# A nanobody against an AAA domain-containing protein

An aspartate sits on a helix of the target, offering a negative charge right beside a greasy phenylalanine. What should a binder put there? The target is an AAA domain-containing protein from Gammaproteobacteria, possibly one domain of it, and the binder is a nanobody. Every structure and binding effect here is inferred by computation, and none is observed.

The target sequence: MRVWAVANQKGGVGKTTSSIALAGLLAEAGKRVVVVDLDPHGSMTSYFGYDPDSLEHSSYDLFLHKGNVPQDLPGQLLLGTSHERISLLPSSTALATLERQSPGQSGLGLVIAKSLAQLWQDFDYAVIDSPRCSGC

The starting nanobody: EVQLVESGGGLVQPGGSLRLSCVGSGRTLRRYDMGWYRQAPGQEPEFLARIAVSGRTNYADSVKGRFTISRDLAKSTVYLQMDYLKPEDTAVYYCNAYNRYSGDEAWGQGTQVTVSS

Folding the sequences together gives this model.
Amino acid sequence: MRVWAVANQKGGVGKTTSSIALAGLLAEAGKRVVVVDLDPHGSMTSYFGYDPDSLEHSSYDLFLHKGNVPQDLPGQLLLGTSHERISLLPSSTALATLERQSPGQSGLGLVIAKSLAQLWQDFDYAVIDSPRCSGC
Amino acid sequence: EVQLVESGGGLVQPGGSLRLSCVGSGRTLRRYDMGWYRQAPGQEPEFLARIAVSGRTNYADSVKGRFTISRDLAKSTVYLQMDYLKPEDTAVYYCNAYNRYSGDEAWGQGTQVTVSS
């Protein structure tokens, strides 16, 4: 599995659009793609028709285990999309609390890496929509 | 709770094709692994094909290359394309849904497929 992260583009517009477009191109090429929405605003999650304020389970759940990702949890959190080869790990607005609880964000990338390691047999690519960074 | 309804069964000659459909209620299929099984009279149920939430597919050796599972999540529908049908494919075909998070499982009532001349 290859992992692509789209982060903090100059101008602020297009991060989520670029991630969705990349996932769409990969899926049209016959690849299985997981899109990972880590932005508390949930623009990617909303694009696929899910409300990031009302989901009971989301990518937020991956971070609740002190850096240890339970076996099978990433697979259990998956949502299908209207595209047969694109699956979503959805965002939740609760993700905003992680920045307050873990200043400096040490270890957050490791949780995502561990989560994707559990999905490697199911997907050819992961496309990550990172949190927005004000003043990066 | 998911409810599943199969359709598309019928009588077909050897070498023919059929496409089965399985319609689920609402958008509940988006978190479900979906599968097809069959049971002939007096035999144990047989796994045929599965499509995971990820879109990954798996097939029983007995049907690999002849059967294709697919889905349209916008229509809450799962398909089984069956090509090069043989008399031994005669059975009741069942759709299955499994939610890995909750452990919930649902089955359709089945659709009859008969392959004979």

Numbering runs sequentially along each chain, with no antibody scheme. At the start, the binder's CDR2 meets that aspartate, D122, through a salt bridge from R56, while S54 rests against D122 and F123, and V53 against the target's L78 and L79. In CDR1, R30 hydrogen-bonds to the target's Y50 and G80. In CDR3, R100 and Y101 lie along the target's Q76. Edits always name binder residues.

## CDR2 and CDR3 together

Does S54Y with N99R hurt binding? Yes, the prediction is plainly worse. The small S54 touches the target's D122 and F123, while N99 in CDR3 has no steady partner. With both enlarged, the binder finds no dependable placement, so the contacts cannot say which edit is responsible.

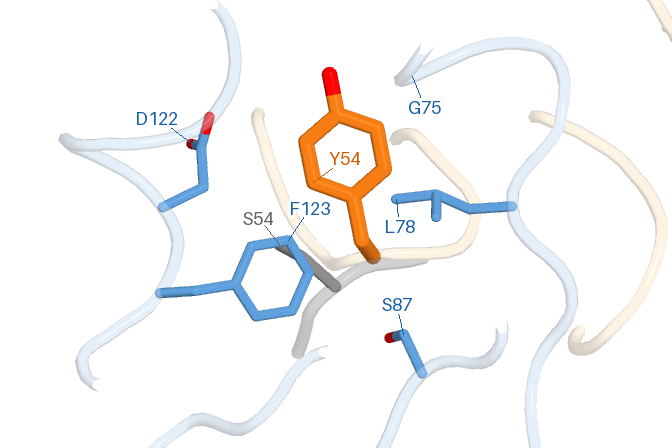
S54Y near the target's L78, D122 and F123, with the old side chain gray, the new one orange and target residues blue. Dashes in these pictures mark polar contacts in a single prediction; some don't hold up in repeat predictions, and the text doesn't count them.

Up, down or flat: how does A52R with Y101I affect binding? Down, by prediction. A52 in CDR2 makes no lasting contact, whereas Y101 hydrogen-bonds to the target's H57 and leans on H57 and Q76. Isoleucine cannot make that side-chain bond, but this variant's docking is too uncertain to establish a cause.

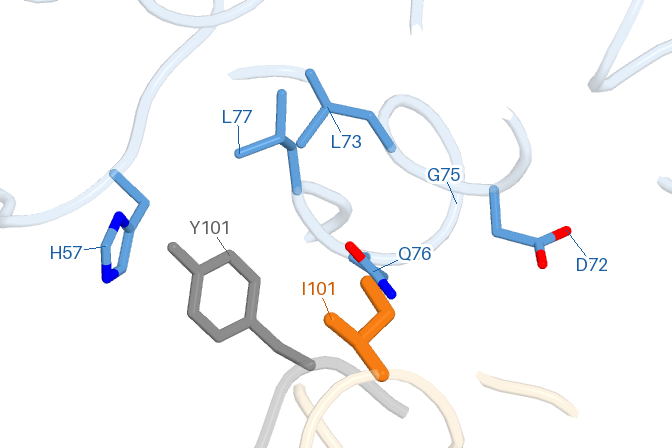
Y101I, laid onto the earlier pose, near the target's H57, Q76 and L77.

Does the variant with A52R and S54Y hold onto the target as well as the start? No, it is expected to hold less well, again without a reliable pose. Two bulky side chains replace small ones in one short loop, which may be hard to accommodate in this background. The starting design stays.

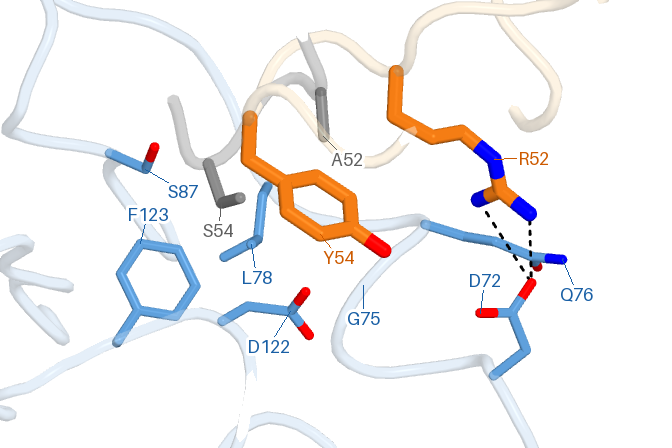
S54Y and A52R near the target's D72, L78, D122 and F123.

Does N99R with Y101I undermine what the starting design does well? No, it builds on it, with a large predicted gain. I101 gives up the hydrogen bond to the target's H57 but stays against H57 and Q76, and R99 has no steady contact. Elsewhere, S54 gains a hydrogen bond to D122 and R30 reaches T81, while R31 loses its bonds to the target's backbone.

Perhaps the smaller isoleucine lets the loops settle differently. Yet each edit has already appeared in a poorer variant, so the credit goes to the pair, and both are carried forward.

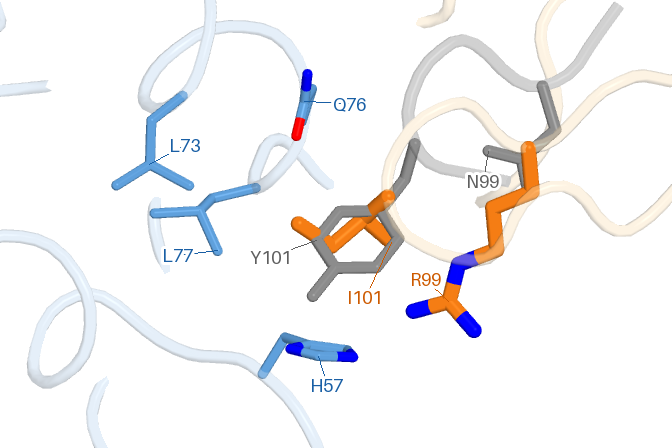
Y101I and N99R near the target's H57, Q76 and L77.

## The flanks of CDR2

After R56P, does the binder bind more or less avidly? Far less avidly, the model suggests. R56 forms the salt bridge to the target's D122 and a hydrogen bond to Q121. Proline can supply neither and also constrains the backbone, and either effect could explain why no convincing complex emerges.

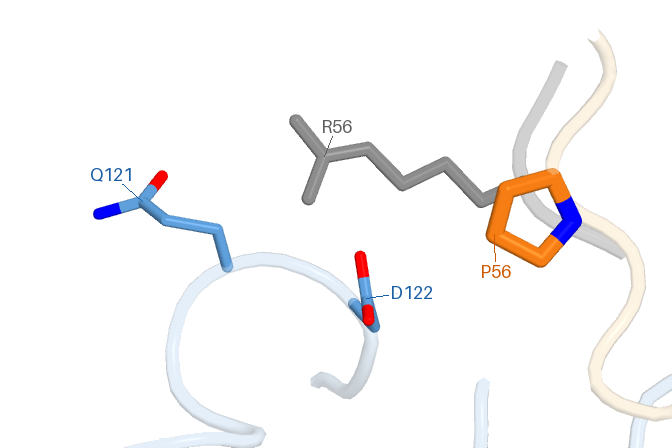
R56P beside the target's Q121 and D122.

Does A52R alone hurt binding? No, this time it is predicted to help, and it joins the best design so far. Neither alanine nor arginine touches the target steadily here. The only new contact is between the binder's I101 and the target's L77, so the benefit may be indirect.

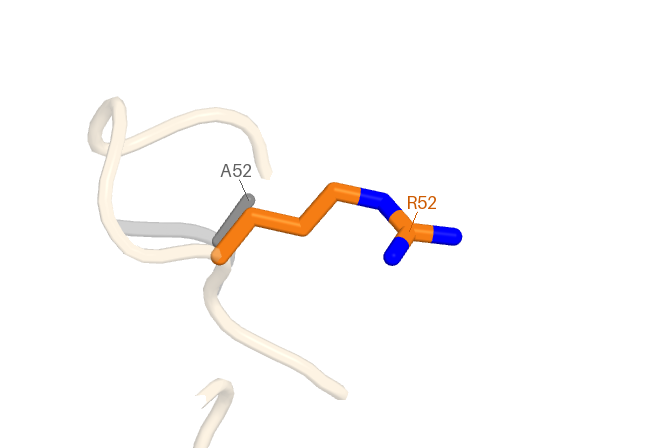
A52R, with no target residue close enough to be drawn.

## CDR3 along H57 and Q76

Up, down or flat for R100K with I101L? Sharply down, as computed, although both edits look conservative. R100 forms a salt bridge with the target's D72 and a hydrogen bond to the backbone of G75. Lysine keeps only the contact with Q76, and R52 takes up D72. L101 retains isoleucine's neighbours, H57, Q76 and L77. Arginine's broad, hydrogen-bonding tip may be what is missed, though leucine's different branching could also matter.

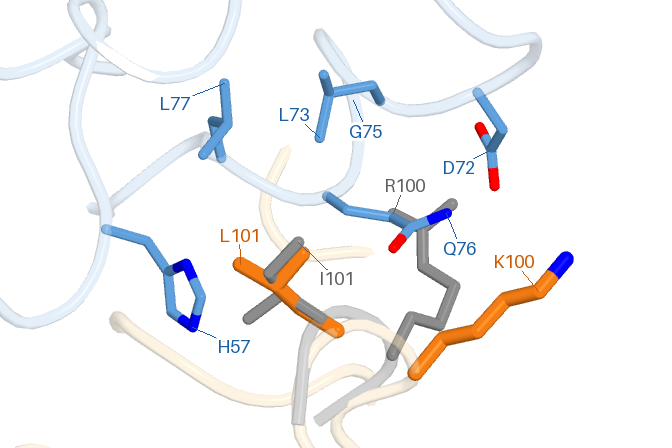
I101L and R100K near the target's H57, D72, G75 and Q76.

With S54F and I101F, does the binder hold on as well as before? No, its modelled grip is much weaker. The pose shifts and the two positions roughly trade places: F54 lands by the target's H57, Q76 and L77, while F101 moves to L78, S87 and F123. Both rings find nonpolar company, but the hydrogen bond from S54 to D122 is gone.

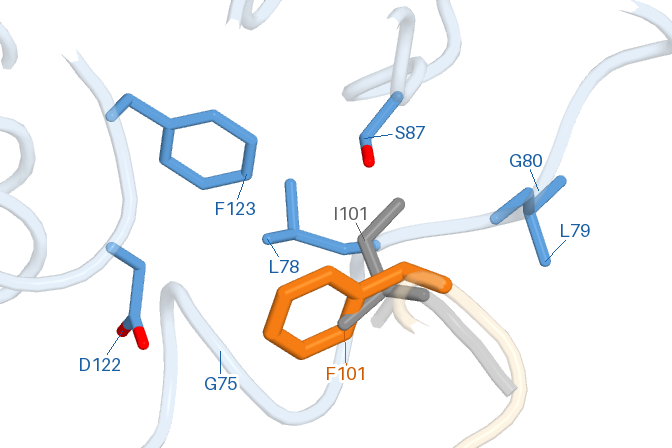
I101F, with the old binder laid onto the new pose, near the target's L78, S87 and F123.

## CDR1 and the tip of CDR2

Does R30K with S54R undermine the best design so far? Yes, severely, according to the prediction, and the binder has no trustworthy placement. R30 hydrogen-bonds to the target's F48, Y50 and G80, a network lysine may struggle to reproduce. Arginine at 54 might seem to suit D122, but it also brings a long, charged side chain toward F123. Either edit could be responsible.

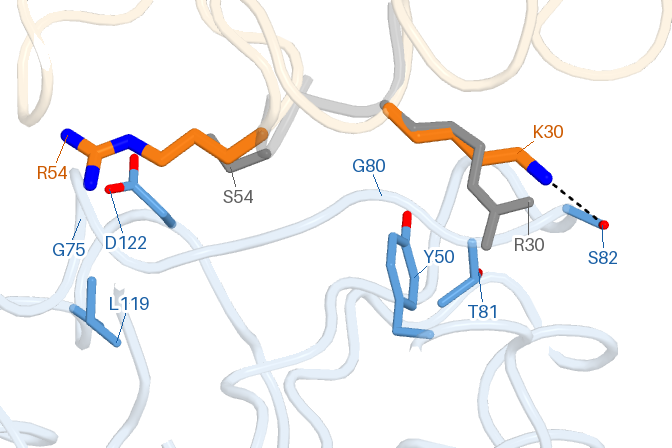
R30K and S54R near the target's Y50, G80, T81 and D122.

After V53I, is binding more or less avid? Apparently neither; predicted binding is about the same. Isoleucine covers the target's L78 and L79 just as valine does, so the extra carbon seems to buy nothing. R30 loses its bond to F48, and R56 its close fit with Q121. Valine stays.

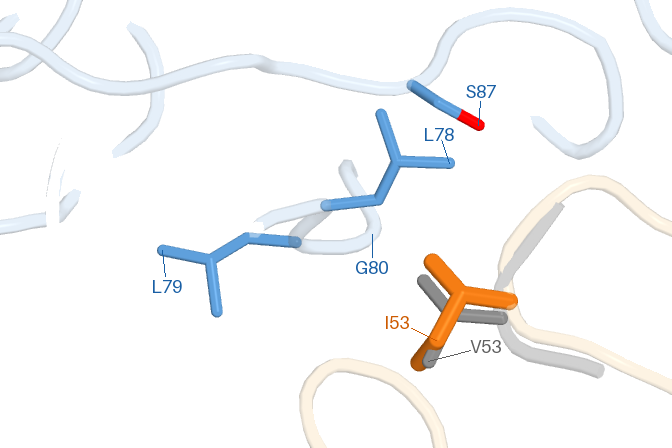
V53I beside the target's L78 and L79.

Does R31P with S54R hurt binding? Yes, the computed loss is large, with no settled pose. R31 lies against the target's Y50, and proline may distort CDR1. Arginine again displaces the serine that bonds to D122, which casts suspicion on R54 without isolating it.

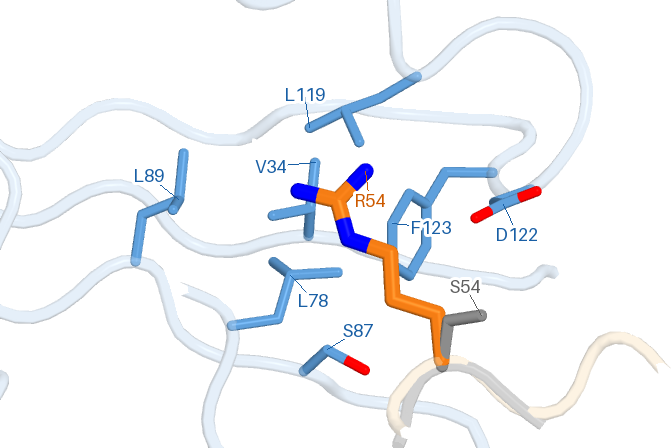
S54R, laid onto the earlier pose, near the target's L78, L119, D122 and F123.

Up, down or flat for S54H with R56Q? Far down, in the model, and the docking is uncertain. Both original side chains engage the target's D122, serine by a hydrogen bond and arginine by a salt bridge. Neutral glutamine cannot pair charges with it, so a weakened hold on D122 is a reasonable inference.

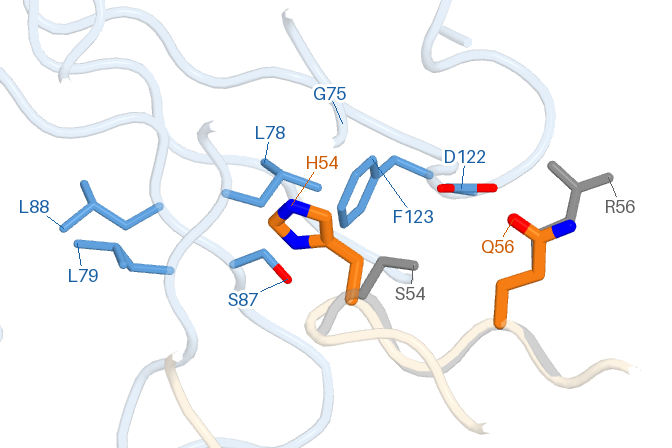
S54H and R56Q, laid onto the earlier pose, near the target's L78, D122 and F123.

## Positions 54 and 102 and their neighbours

Does the variant with S54Y and S102E still hold on as well? Yes, and it is predicted to hold plainly better. Y54 trades serine's hydrogen bond for a broad contact with the target's G75, L78, L119, D122 and F123, a largely nonpolar patch that suits a ring. E102 replaces an uninvolved serine and sits near the target's E56, a like charge with no evident benefit. Meanwhile R52 pairs with D72, and R99 and I101 gain hydrogen bonds to L78 and H57.

Both edits are carried forward. Tyrosine looks the likelier contributor, but its earlier variants fare worse, so any benefit probably depends on the surrounding residues.

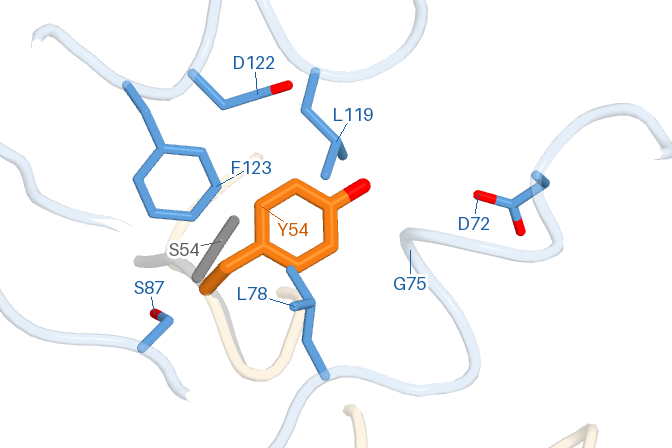
S54Y among the target's G75, L78, L119, D122 and F123.

Does V53H with Y54V undermine that arrangement? Yes, the predicted drop is steep, and no reliable complex forms. Histidine puts a polar ring where V53 meets the target's L79, and valine is probably too short to span the patch that Y54 covers.

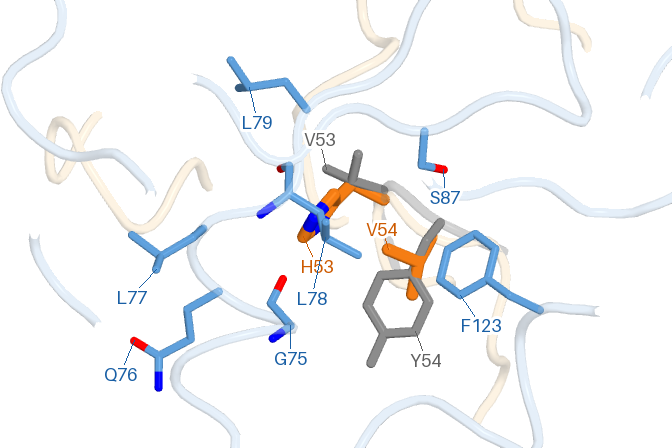
Y54V and V53H, laid onto the earlier pose, near the target's L78, L79 and F123.

After R100I with E102W, does the binder bind more or less avidly? Much less avidly, the calculation suggests. W102 removes the like-charge pairing and touches the target's H57, and I100 keeps arginine's contact with Q76. However, the framework's R71 loses its salt bridge to the target's E84. The local contacts do not explain so large a drop.

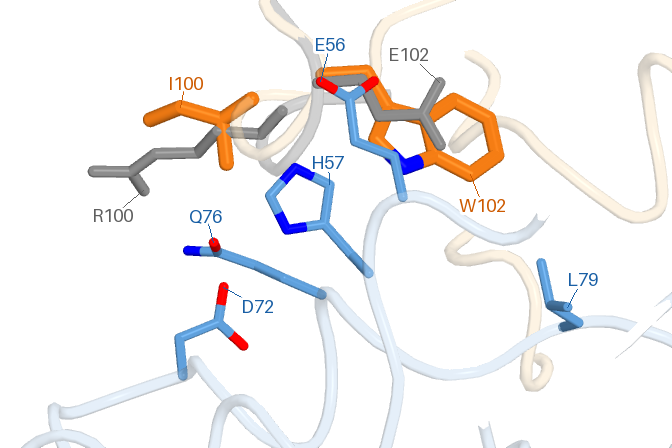
E102W and R100I near the target's E56, H57 and Q76.

Does going back with R52A and Y54S hurt binding? Yes, it is expected to hurt greatly. Alanine loses the salt bridge to the target's D72, although R100 picks it up, and serine reaches only D122 and F123. E102 remains and does not make up the loss, which supports R52 and Y54 as a pair.

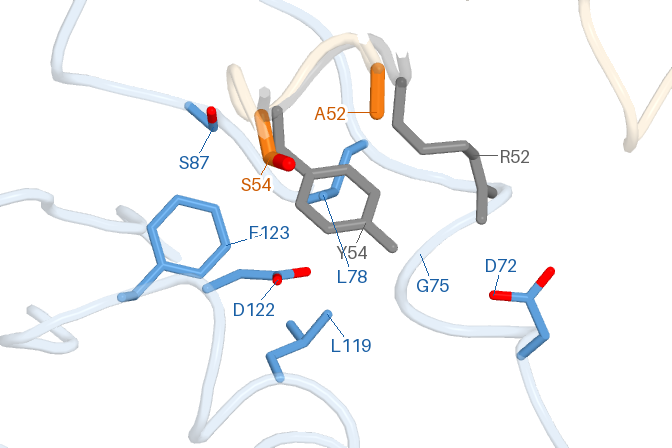
Y54S and R52A near the target's D72, L78, L119 and F123.

## What the target asks of a binder

The best design overall carries A52R, S54Y, N99R, Y101I and S102E. It is predicted to bind far better than the start, with a confidently modelled interface.

Its sequence: EVQLVESGGGLVQPGGSLRLSCVGSGRTLRRYDMGWYRQAPGQEPEFLARIRVYGRTNYADSVKGRFTISRDLAKSTVYLQMDYLKPEDTAVYYCNAYRRIEGDEAWGQGTQVTVSS

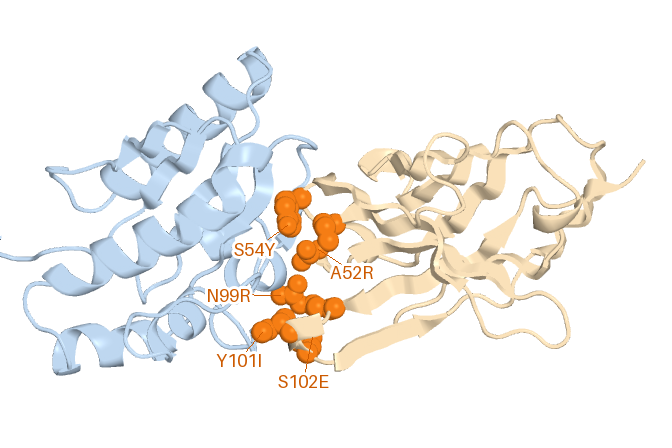
The final complex, with the target pale blue, the binder pale orange and side chains that differ from the start as orange spheres.

The predictions favor a nonpolar centre ringed by arginines. Tyrosine at binder position 54 covers the target's L78, L119 and F123, once the other edits are in place, and valine at 53 suffices for L79. Around them, R56 meets D122, R52 meets D72 and R71 meets E84. In CDR3, the favored combination is R99 bonding to the backbone of Q76 and L78, R100 against Q76, and isoleucine at 101 beside H57 and L77. In CDR1, R30 lies along G80 to S82.

The predictions argue against proline at 56. More tentatively, since these edits come in pairs, they disfavor replacing R30 or R100, even with lysine, and placing proline at 31, histidine at 53, arginine at 54 or phenylalanine at both 54 and 101. Above all, they favor judging edits in context, because the same side chain can appear in both a weaker and a stronger design.